# Tuning an antibody against a phage tail fiber assembly protein

The target is a lambdoid prophage tail fiber assembly protein from Enterobacteriaceae: MPAVEAAEAQRQSLIDAAMASISLIQLKLQAGRKLTQAETTRLNAVLDYIDAVTATDTSTAPDVIWPELPEA

The starting binder is an antibody Fv: VH: EVQLVQSGAEVKKPGASVKVSCKASGYNFRLYIIHWVRQAPGQGLEWIGGILPVLDMIFYRRKFQGRVTMTADTSTSTVYMELSSLRSEDTAVYYCARGPNDEFSPLEYWGQGTLVTVSS VL: DVQVTQSPSSLSASVGDRVTITCRSSQSLLDEDGNNALSWYLHKPGKAPQLLIYEASNRDSGVPDRFSGSGSGTDFTLTISSLQPEDFATYYCQQGSVSPLTFGQGTKVEIK

Here is the predicted structure of the unmutated complex.
Amino acid sequence: MPAVEAAEAQRQSLIDAAMASISLIQLKLQAGRKLTQAETTRLNAVLDYIDAVTATDTSTAPDVIWPELPEA
Amino acid sequence: EVQLVQSGAEVKKPGASVKVSCKASGYNFRLYIIHWVRQAPGQGLEWIGGILPVLDMIFYRRKFQGRVTMTADTSTSTVYMELSSLRSEDTAVYYCARGPNDEFSPLEYWGQGTLVTVSS
Amino acid sequence: DVQVTQSPSSLSASVGDRVTITCRSSQSLLDEDGNNALSWYLHKPGKAPQLLIYEASNRDSGVPDRFSGSGSGTDFTLTISSLQPEDFATYYCQQGSVSPLTFGQGTKVEIK
Repeated sequence: MPAVEAAEAQRQSLIDAAMASISLIQLKLQAGRKLTQAETTRLNAVLDYIDAVTATDTSTAPDVIWPELPEA
Repeated sequence: EVQLVQSGAEVKKPGASVKVSCKASGYNFRLYIIHWVRQAPGQGLEWIGGILPVLDMIFYRRKFQGRVTMTADTSTSTVYMELSSLRSEDTAVYYCARGPNDEFSPLEYWGQGTLVTVSS
Repeated sequence: DVQVTQSPSSLSASVGDRVTITCRSSQSLLDEDGNNALSWYLHKPGKAPQLLIYEASNRDSGVPDRFSGSGSGTDFTLTISSLQPEDFATYYCQQGSVSPLTFGQGTKVEIK
């Protein structure tokens, strides 16, 4: 099961990186400020990506195909 | 399509707590802020706070900080607002609401309201 | 906190009248995109508030075209071009530029 364990670790790493990529947007929301349209679009795209990564089947490891994080 | 259904009316004594639920359907529950707004008799609308479930990000109006708790249960698509240390001034209709997009406002979709009465 | 103040607090009008309600914000609601974070709601006793206008001038879906919003920055107006019987209600403006969200004190539109 090492390939499945490695794939599940990769899932968490992708989620962590995606969350980090919107850290300034999160800070702005926490401060209670309205997002720009560009920031809202980016937030939604990153959240959709995280949902897709979460739903990815790792039982096919090592042949897992991960979604790509949308560019900003 | 988008629907917000709230729990029924409550009658409480001063000093008690009340917990109002708001069950959402017709959209991806995790991705939208659910807000709470109240209207006391003869008064205008007052925002209490909101919750964004996906980020576990919670906003309280300062005057309610320490008395209000908001939680979300993604498995049931339900948000809860609990107000403690109730006073007669907390008598109001409490609404949950959601905007049309992932914006902080406007508030397009509203629950039917929950009357909370605080009387001795 | 950003305060929004409505004028008048109440008014009496007849069916068919043109009604104008103003909303003044304590600071500009214009955002980086050039949009104003100001909304208008209609509220009747026993019913949930209904969104009429968002971003100062956009009608929400299904809102009749007799409702229009205008203004930018700190000064905003809701206009009802020809008042209908179902329009007797209390109207609220609301800023969404920054937390906490704040509502005007309301304008009650009553039958004359």

The site centers on a target loop, Gly32 to Thr36, which carries Lys34. Helical residues flank it: Met19, Gln26, Leu29 and Gln30 before, and a stretch from Gln37 to Asp51 after.

Binder residues are marked VH or VL and numbered sequentially along each chain, without an antibody numbering scheme. Nothing here comes from an assay: structures and binding effects alike are predictions. Each variant is built on and compared with the incumbent, the best design so far.

## VL Asp31Asn/Ser97Leu

Q: VL Asp31 forms a salt bridge with target Lys34, and VL Ser97 shares a backbone hydrogen bond with it. Is Asp31Asn/Ser97Leu bad news for binding?

A: Yes, predicted binding suffers. No reliable pose emerges. Losing the charge pair is a plausible cause, but the two mutations aren't separated here.

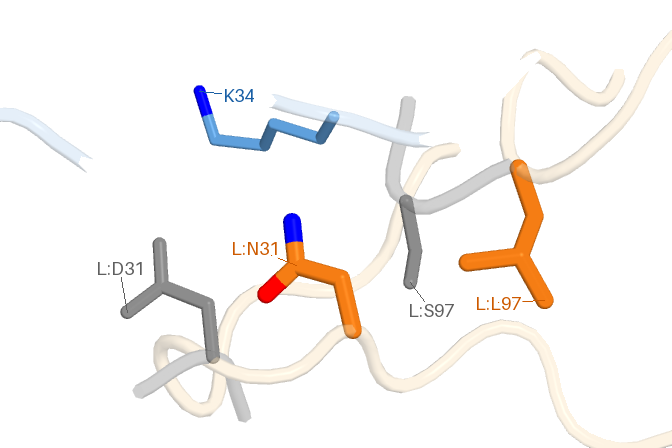
VL Asp31Asn/Ser97Leu beside target Lys34, with old side chains gray, new ones orange and target residues blue. Throughout, dashed lines are the polar contacts of just the one model drawn; the text follows the consensus of the predictions, so the two can differ.

## VH Met57Gln

Q: VH Met57 rests against target Gln26, Leu29 and Gln30. Would the Met57Gln variant lose grip?

A: Yes, its predicted grip loosens sharply. Its placement is uncertain, but a polar amide probably substitutes poorly for methionine against a leucine.

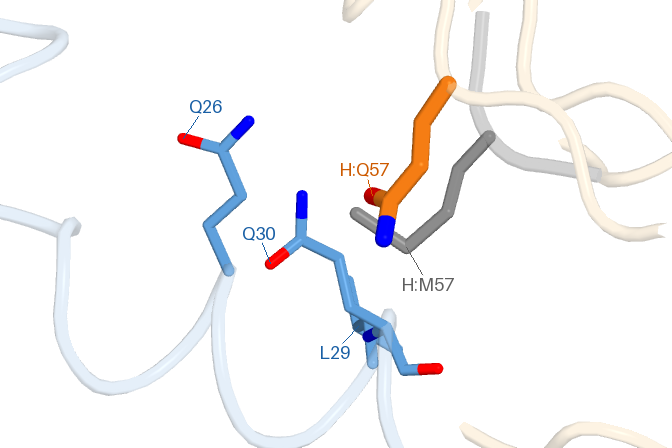
VH Met57Gln with target Gln26, Leu29 and Gln30.

## VH Arg30Ser/Phe59Asn

Q: VH Arg30 pairs with target Asp51, and VH Phe59 leans on target Leu29. Does Arg30Ser/Phe59Asn make a weaker binder?

A: Yes, it is predicted to be weaker. There is no dependable structure, and losing either the salt bridge or the hydrophobic contact could be responsible.

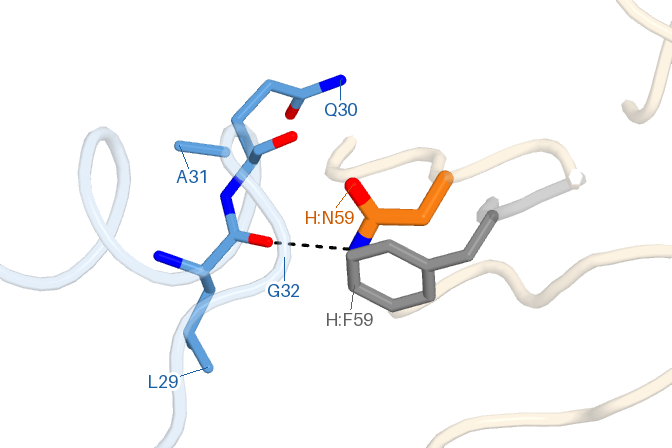
VH Phe59Asn near target Leu29 through Gly32.

## VH Arg30Ser/Phe59Gln

Q: The same contacts with target Asp51 and Leu29 are at stake, now with glutamine at VH 59. Is Arg30Ser/Phe59Gln bad news?

A: Yes, computed binding suffers badly. Only VH 59 differs from the previous variant, so glutamine appears less suitable than asparagine. With the pose unresolved, the reason is unclear.

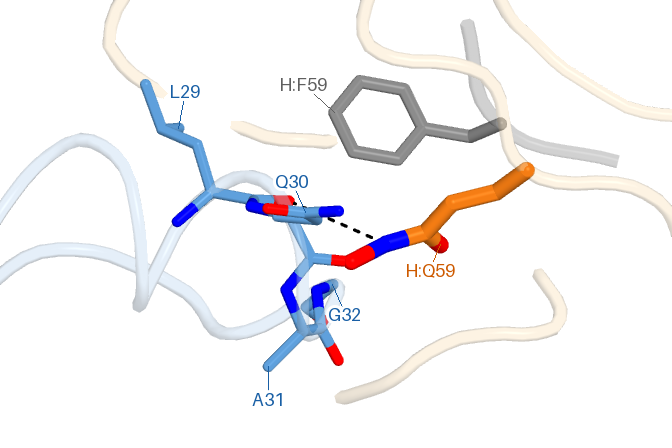
VH Phe59Gln near target Leu29 through Gly32.

## VH Phe59Ile

Q: Isoleucine replaces the ring that meets target Leu29, keeping VH 59 hydrophobic. Would this variant lose grip?

A: Yes, the modelled grip loosens, with no trustworthy pose. Hydrophobicity alone seems insufficient, and the ring's size or flat shape may matter.

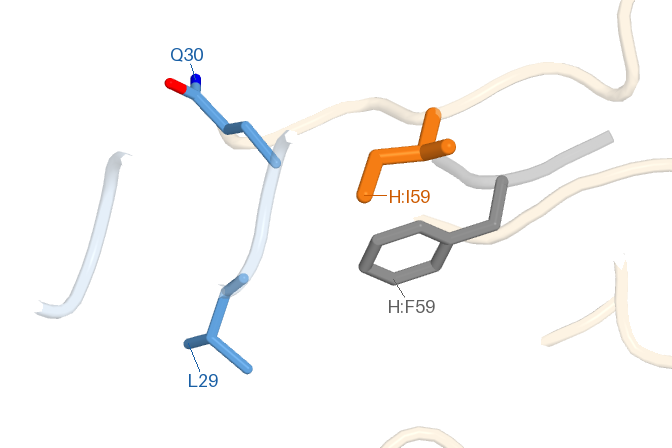
VH Phe59Ile with target Leu29 and Gln30.

## VL Asp33Gly

Q: VL Asp33 touches target Thr36 and Gln37, hydrogen bonding to the latter's backbone. Does Asp33Gly weaken the binder?

A: Yes, weaker binding is predicted. The new geometry is uncertain, but glycine has no side chain to accept that bond and may make the loop floppier.

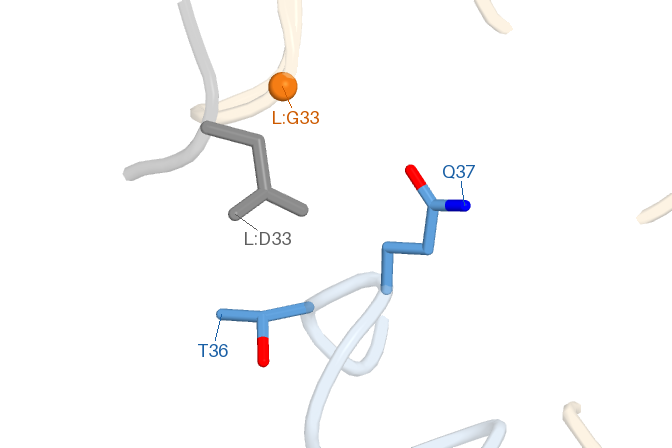
VL Asp33Gly with target Thr36 and Gln37.

## VH Arg30Leu / VL Asp33Gly

Q: VH Arg30 bridges to target Asp51, while VL Asp33 meets target Thr36 and Gln37. Is mutating both bad news?

A: Yes, predicted binding suffers heavily, and the pose is unsettled. The drop exceeds that of VL Asp33Gly alone, suggesting that the arginine's charge helps here.

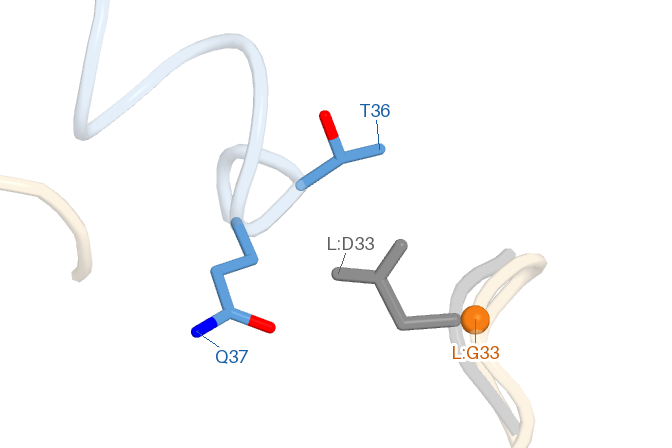
VL Asp33Gly laid onto the incumbent's pose, beside target Thr36 and Gln37.

## VH Leu31Ile/Leu52Trp

Q: VH Leu31 sits against target Leu47, and VH Leu52 just grazes target Leu29. Would Leu31Ile/Leu52Trp cost the binder grip?

A: Yes, its grip is expected to loosen, so the start remains the incumbent. Tryptophan may crowd the interface or isoleucine may fit poorly, but there is no convincing pose to check.

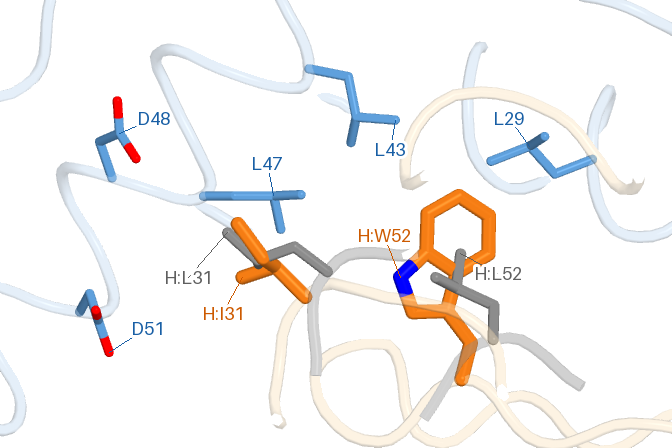
VH Leu31Ile/Leu52Trp with target Leu29, Leu43, Leu47, Asp48 and Asp51.

## VL Ser99Leu

Q: VL Ser99 lies against target Gly32, their backbones hydrogen bonded. Does Ser99Leu make a weaker binder?

A: No, a far stronger one by prediction, and it becomes the incumbent. Leucine keeps both interactions. Elsewhere, VH Phe59, Asp102 and Phe104 gain contacts with target Gln30, Leu43 and Leu29, respectively. The larger hydrophobic side chain may help seat the whole interface.

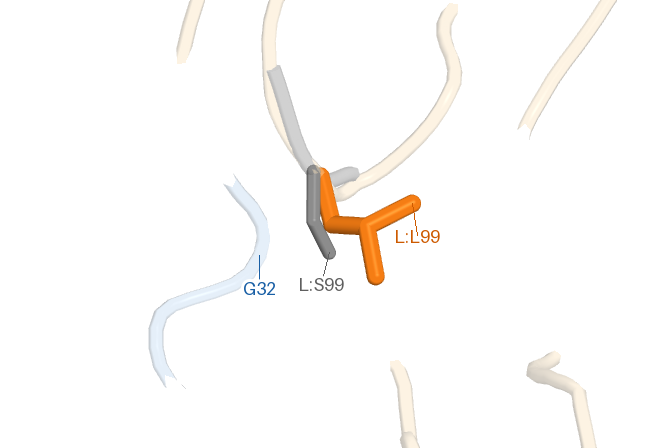
VL Ser99Leu beside target Gly32.

## VH Phe104Leu

Q: VH Phe104 spans target Leu29, Gly32, Arg33 and Lys34. Is Phe104Leu bad news for binding?

A: Yes, modelled binding suffers. Leucine only brushes the loop and misses target Leu29, while VH Asp102 shifts from target Leu43 to Thr40. In this design, the smaller side chain seems to underfill the space.

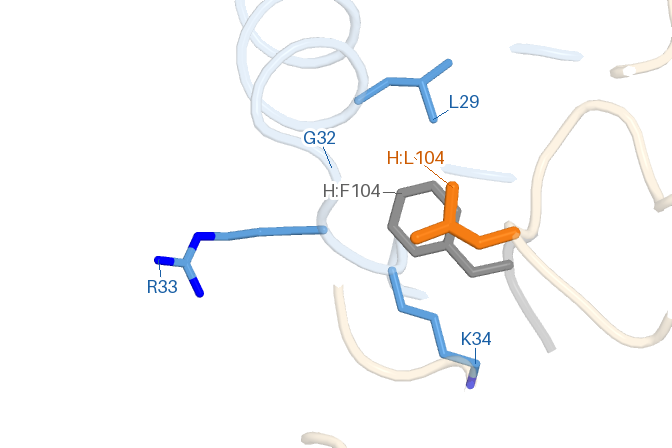
VH Phe104Leu with target Leu29, Gly32, Arg33 and Lys34.

## VH Leu31Arg

Q: VH Leu31 makes a hydrophobic contact with target Leu47. Would the Leu31Arg variant lose grip?

A: No, its predicted grip tightens, and the mutation is kept. Arginine still lies along target Leu47, hydrogen bonds to its backbone, and forms salt bridges with target Asp48 and Asp51. Its long stem probably stands in for leucine while its positive tip reaches the acids.

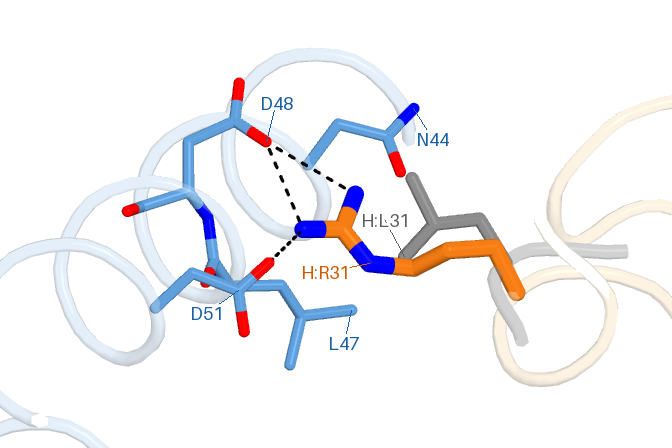
VH Leu31Arg with target Asn44, Leu47, Asp48 and Asp51.

## VH Met57Pro

Q: VH Met57 still covers target Gln26, Leu29 and Gln30. Does Met57Pro weaken the binder?

A: Yes, computed binding is weaker. Proline only skims target Gln30. Other contacts rearrange, and VH Arg31 loses its bond to the target backbone. As with glutamine, the likely problem is losing a long, nonpolar side chain.

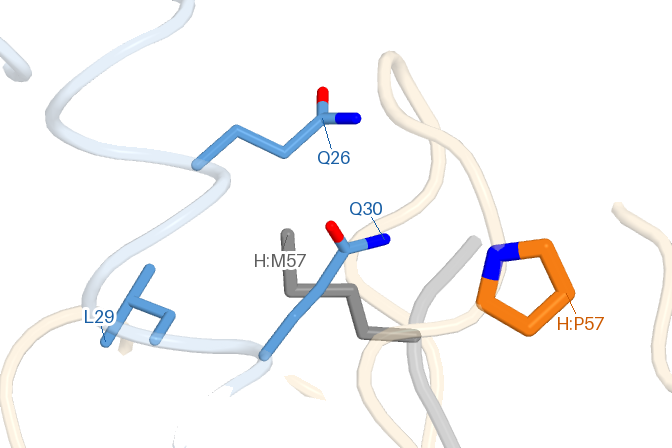
VH Met57Pro with target Gln26, Leu29 and Gln30.

## VL Ser97Glu

Q: VL Ser97 holds target Lys34 backbone to backbone. Is Ser97Glu bad news?

A: No, the prediction is about neutral, and the incumbent stays. Glutamate trades the hydrogen bond for packing against the lysine without forming a salt bridge, perhaps an even exchange.

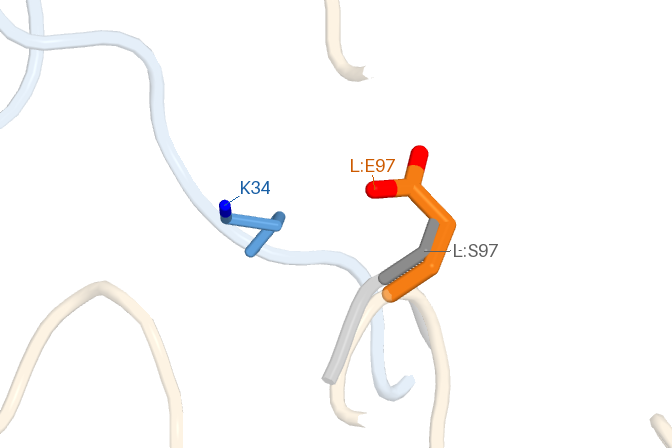
VL Ser97Glu beside target Lys34.

## VH Asn101Ser / VL Asp31Arg

Q: VH Asn101 hydrogen bonds to target Asn44, and VL Asp31 pairs with target Lys34. Would mutating both loosen the grip?

A: Yes, a looser grip is predicted. Both interactions vanish: serine just grazes target Leu29, and arginine rests against the lysine. VL Glu32 also loses its salt bridge to target Lys28. Either mutation could be to blame.

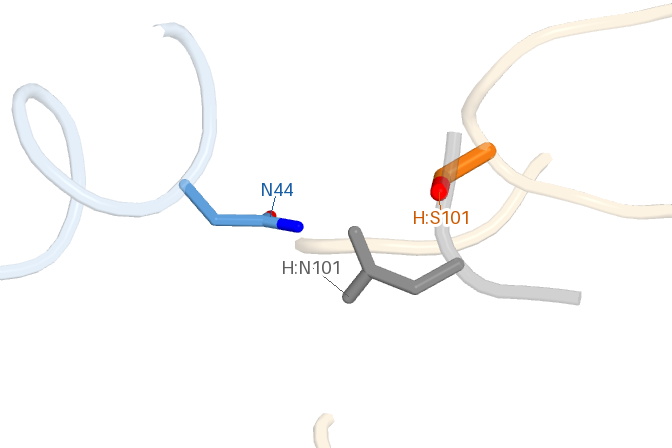
VH Asn101Ser beside target Asn44.

## VH Asp102Ser/Glu103Ser

Q: VH Asp102 hydrogen bonds to target Thr40 and Asn44 and touches target Leu43, while VH Glu103 hardly reaches target Lys34 and Thr40. Does Asp102Ser/Glu103Ser make a weaker binder?

A: No, it is predicted to be stronger, and both mutations carry forward. VH Ser102 nestles against target Leu35 and Thr40, bonding backbone to backbone with the first and hydrogen bonding to the second. VH Ser103 contacts target Lys34. Smaller side chains may let the loops draw closer, though neither mutation is tested alone.

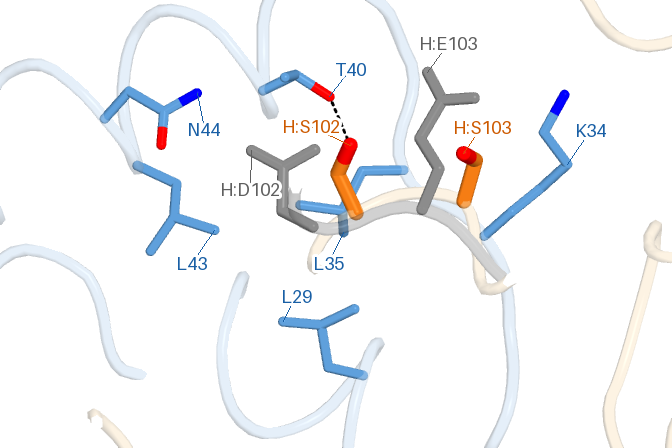
VH Asp102Ser/Glu103Ser with target residues including Lys34, Leu35, Thr40 and Asn44.

## VL Asp31Arg

Q: VL Asp31 retains its salt bridge to target Lys34. Is Asp31Arg by itself bad news?

A: Yes, predicted binding suffers. Arginine bonds to the backbone of target Leu35 but puts positive charge beside the lysine, and VL Asp33 lets go of target Thr36 and Gln37. VH Arg30 regains a bridge to target Asp51, apparently too little to offset swapping attraction for repulsion.

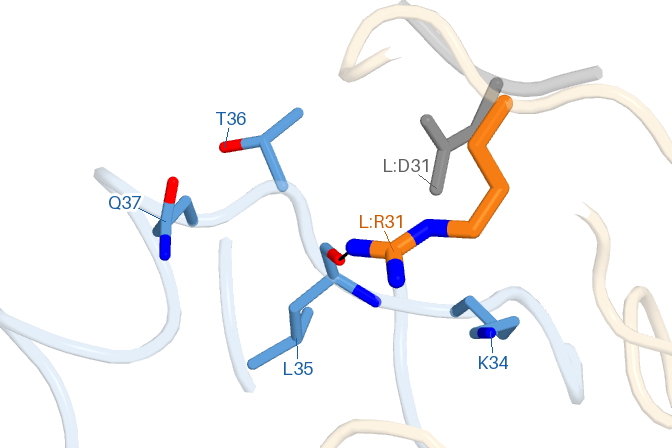
VL Asp31Arg with target Lys34 through Gln37.

## VH Phe104Leu / VL Ser97Leu

Q: VH Phe104 covers target Leu29 and the Gly32 to Lys34 stretch, which VL Ser97 now only brushes. Would leucines at both positions cost grip?

A: No, the modelled grip stays about the same, and the incumbent stands. VH Leu104 contacts target Arg33 and Lys34, and VL Leu97 bonds to that lysine's backbone, while VH Ser102 loses its hydrogen bonds. These contacts don't clearly explain why losing the ring is tolerated now.

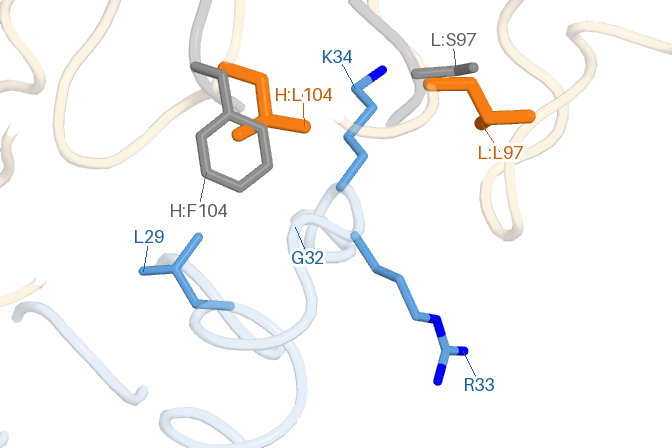
VH Phe104Leu / VL Ser97Leu with target Leu29, Gly32, Arg33 and Lys34.

## VL Ser97Leu

Q: VL Ser97 makes only glancing contact with target Gly32, Arg33 and Lys34. Does Ser97Leu alone weaken the binder?

A: No, predicted binding is essentially unchanged, so serine stays. Leucine forms a backbone hydrogen bond with target Lys34. That bond needs no particular side chain, which may explain this position's tolerance.

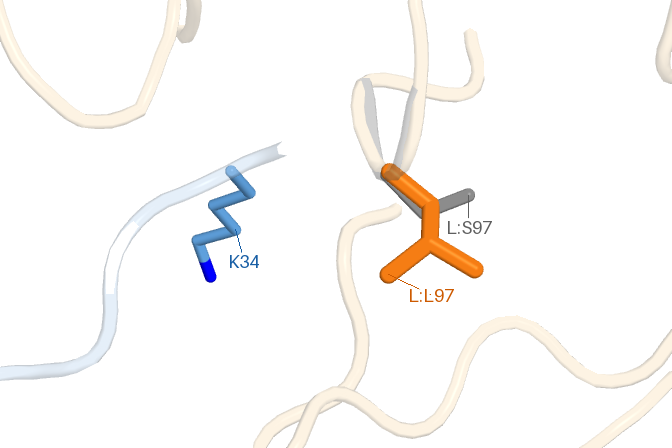
VL Ser97Leu beside target Lys34.

## The final incumbent

The best design combines VH Leu31Arg/Asp102Ser/Glu103Ser with VL Ser99Leu and is predicted to bind far better than the start, with a confidently modelled interface: VH: EVQLVQSGAEVKKPGASVKVSCKASGYNFRRYIIHWVRQAPGQGLEWIGGILPVLDMIFYRRKFQGRVTMTADTSTSTVYMELSSLRSEDTAVYYCARGPNSSFSPLEYWGQGTLVTVSS VL: DVQVTQSPSSLSASVGDRVTITCRSSQSLLDEDGNNALSWYLHKPGKAPQLLIYEASNRDSGVPDRFSGSGSGTDFTLTISSLQPEDFATYYCQQGSVLPLTFGQGTKVEIK

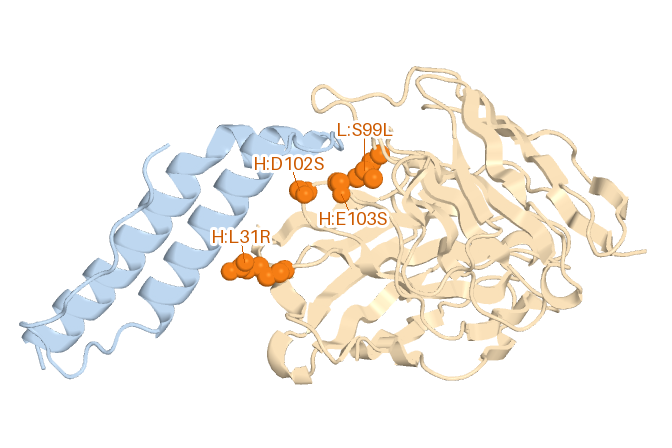
The final complex, with the target pale blue, the binder pale orange and side chains that differ from the start as orange spheres.

## What this target wants

Around the target's loop, the predictions favor backbone hydrogen bonds and a matching charge: leucine at VL 99 against Gly32, the serine pair at VH 102 and 103 beside Leu35 and Lys34, and aspartate at VL 31 opposite that lysine. They also prefer aspartate to glycine at VL 33, while VL 97 is permissive.

Near target Leu29, they favor substantial nonpolar side chains: methionine at VH 57 and phenylalanine at VH 59. Phenylalanine is also the safer choice at VH 104, though its advantage depends on context. At target Leu47, Asp48 and Asp51, they favor arginine at VH 31, which supplies both packing and charge.

The predictions argue against positive charge beside target Lys34, polar or smaller replacements at VH 57 and 59, and removing VH Arg30 when no other arginine serves target Asp51.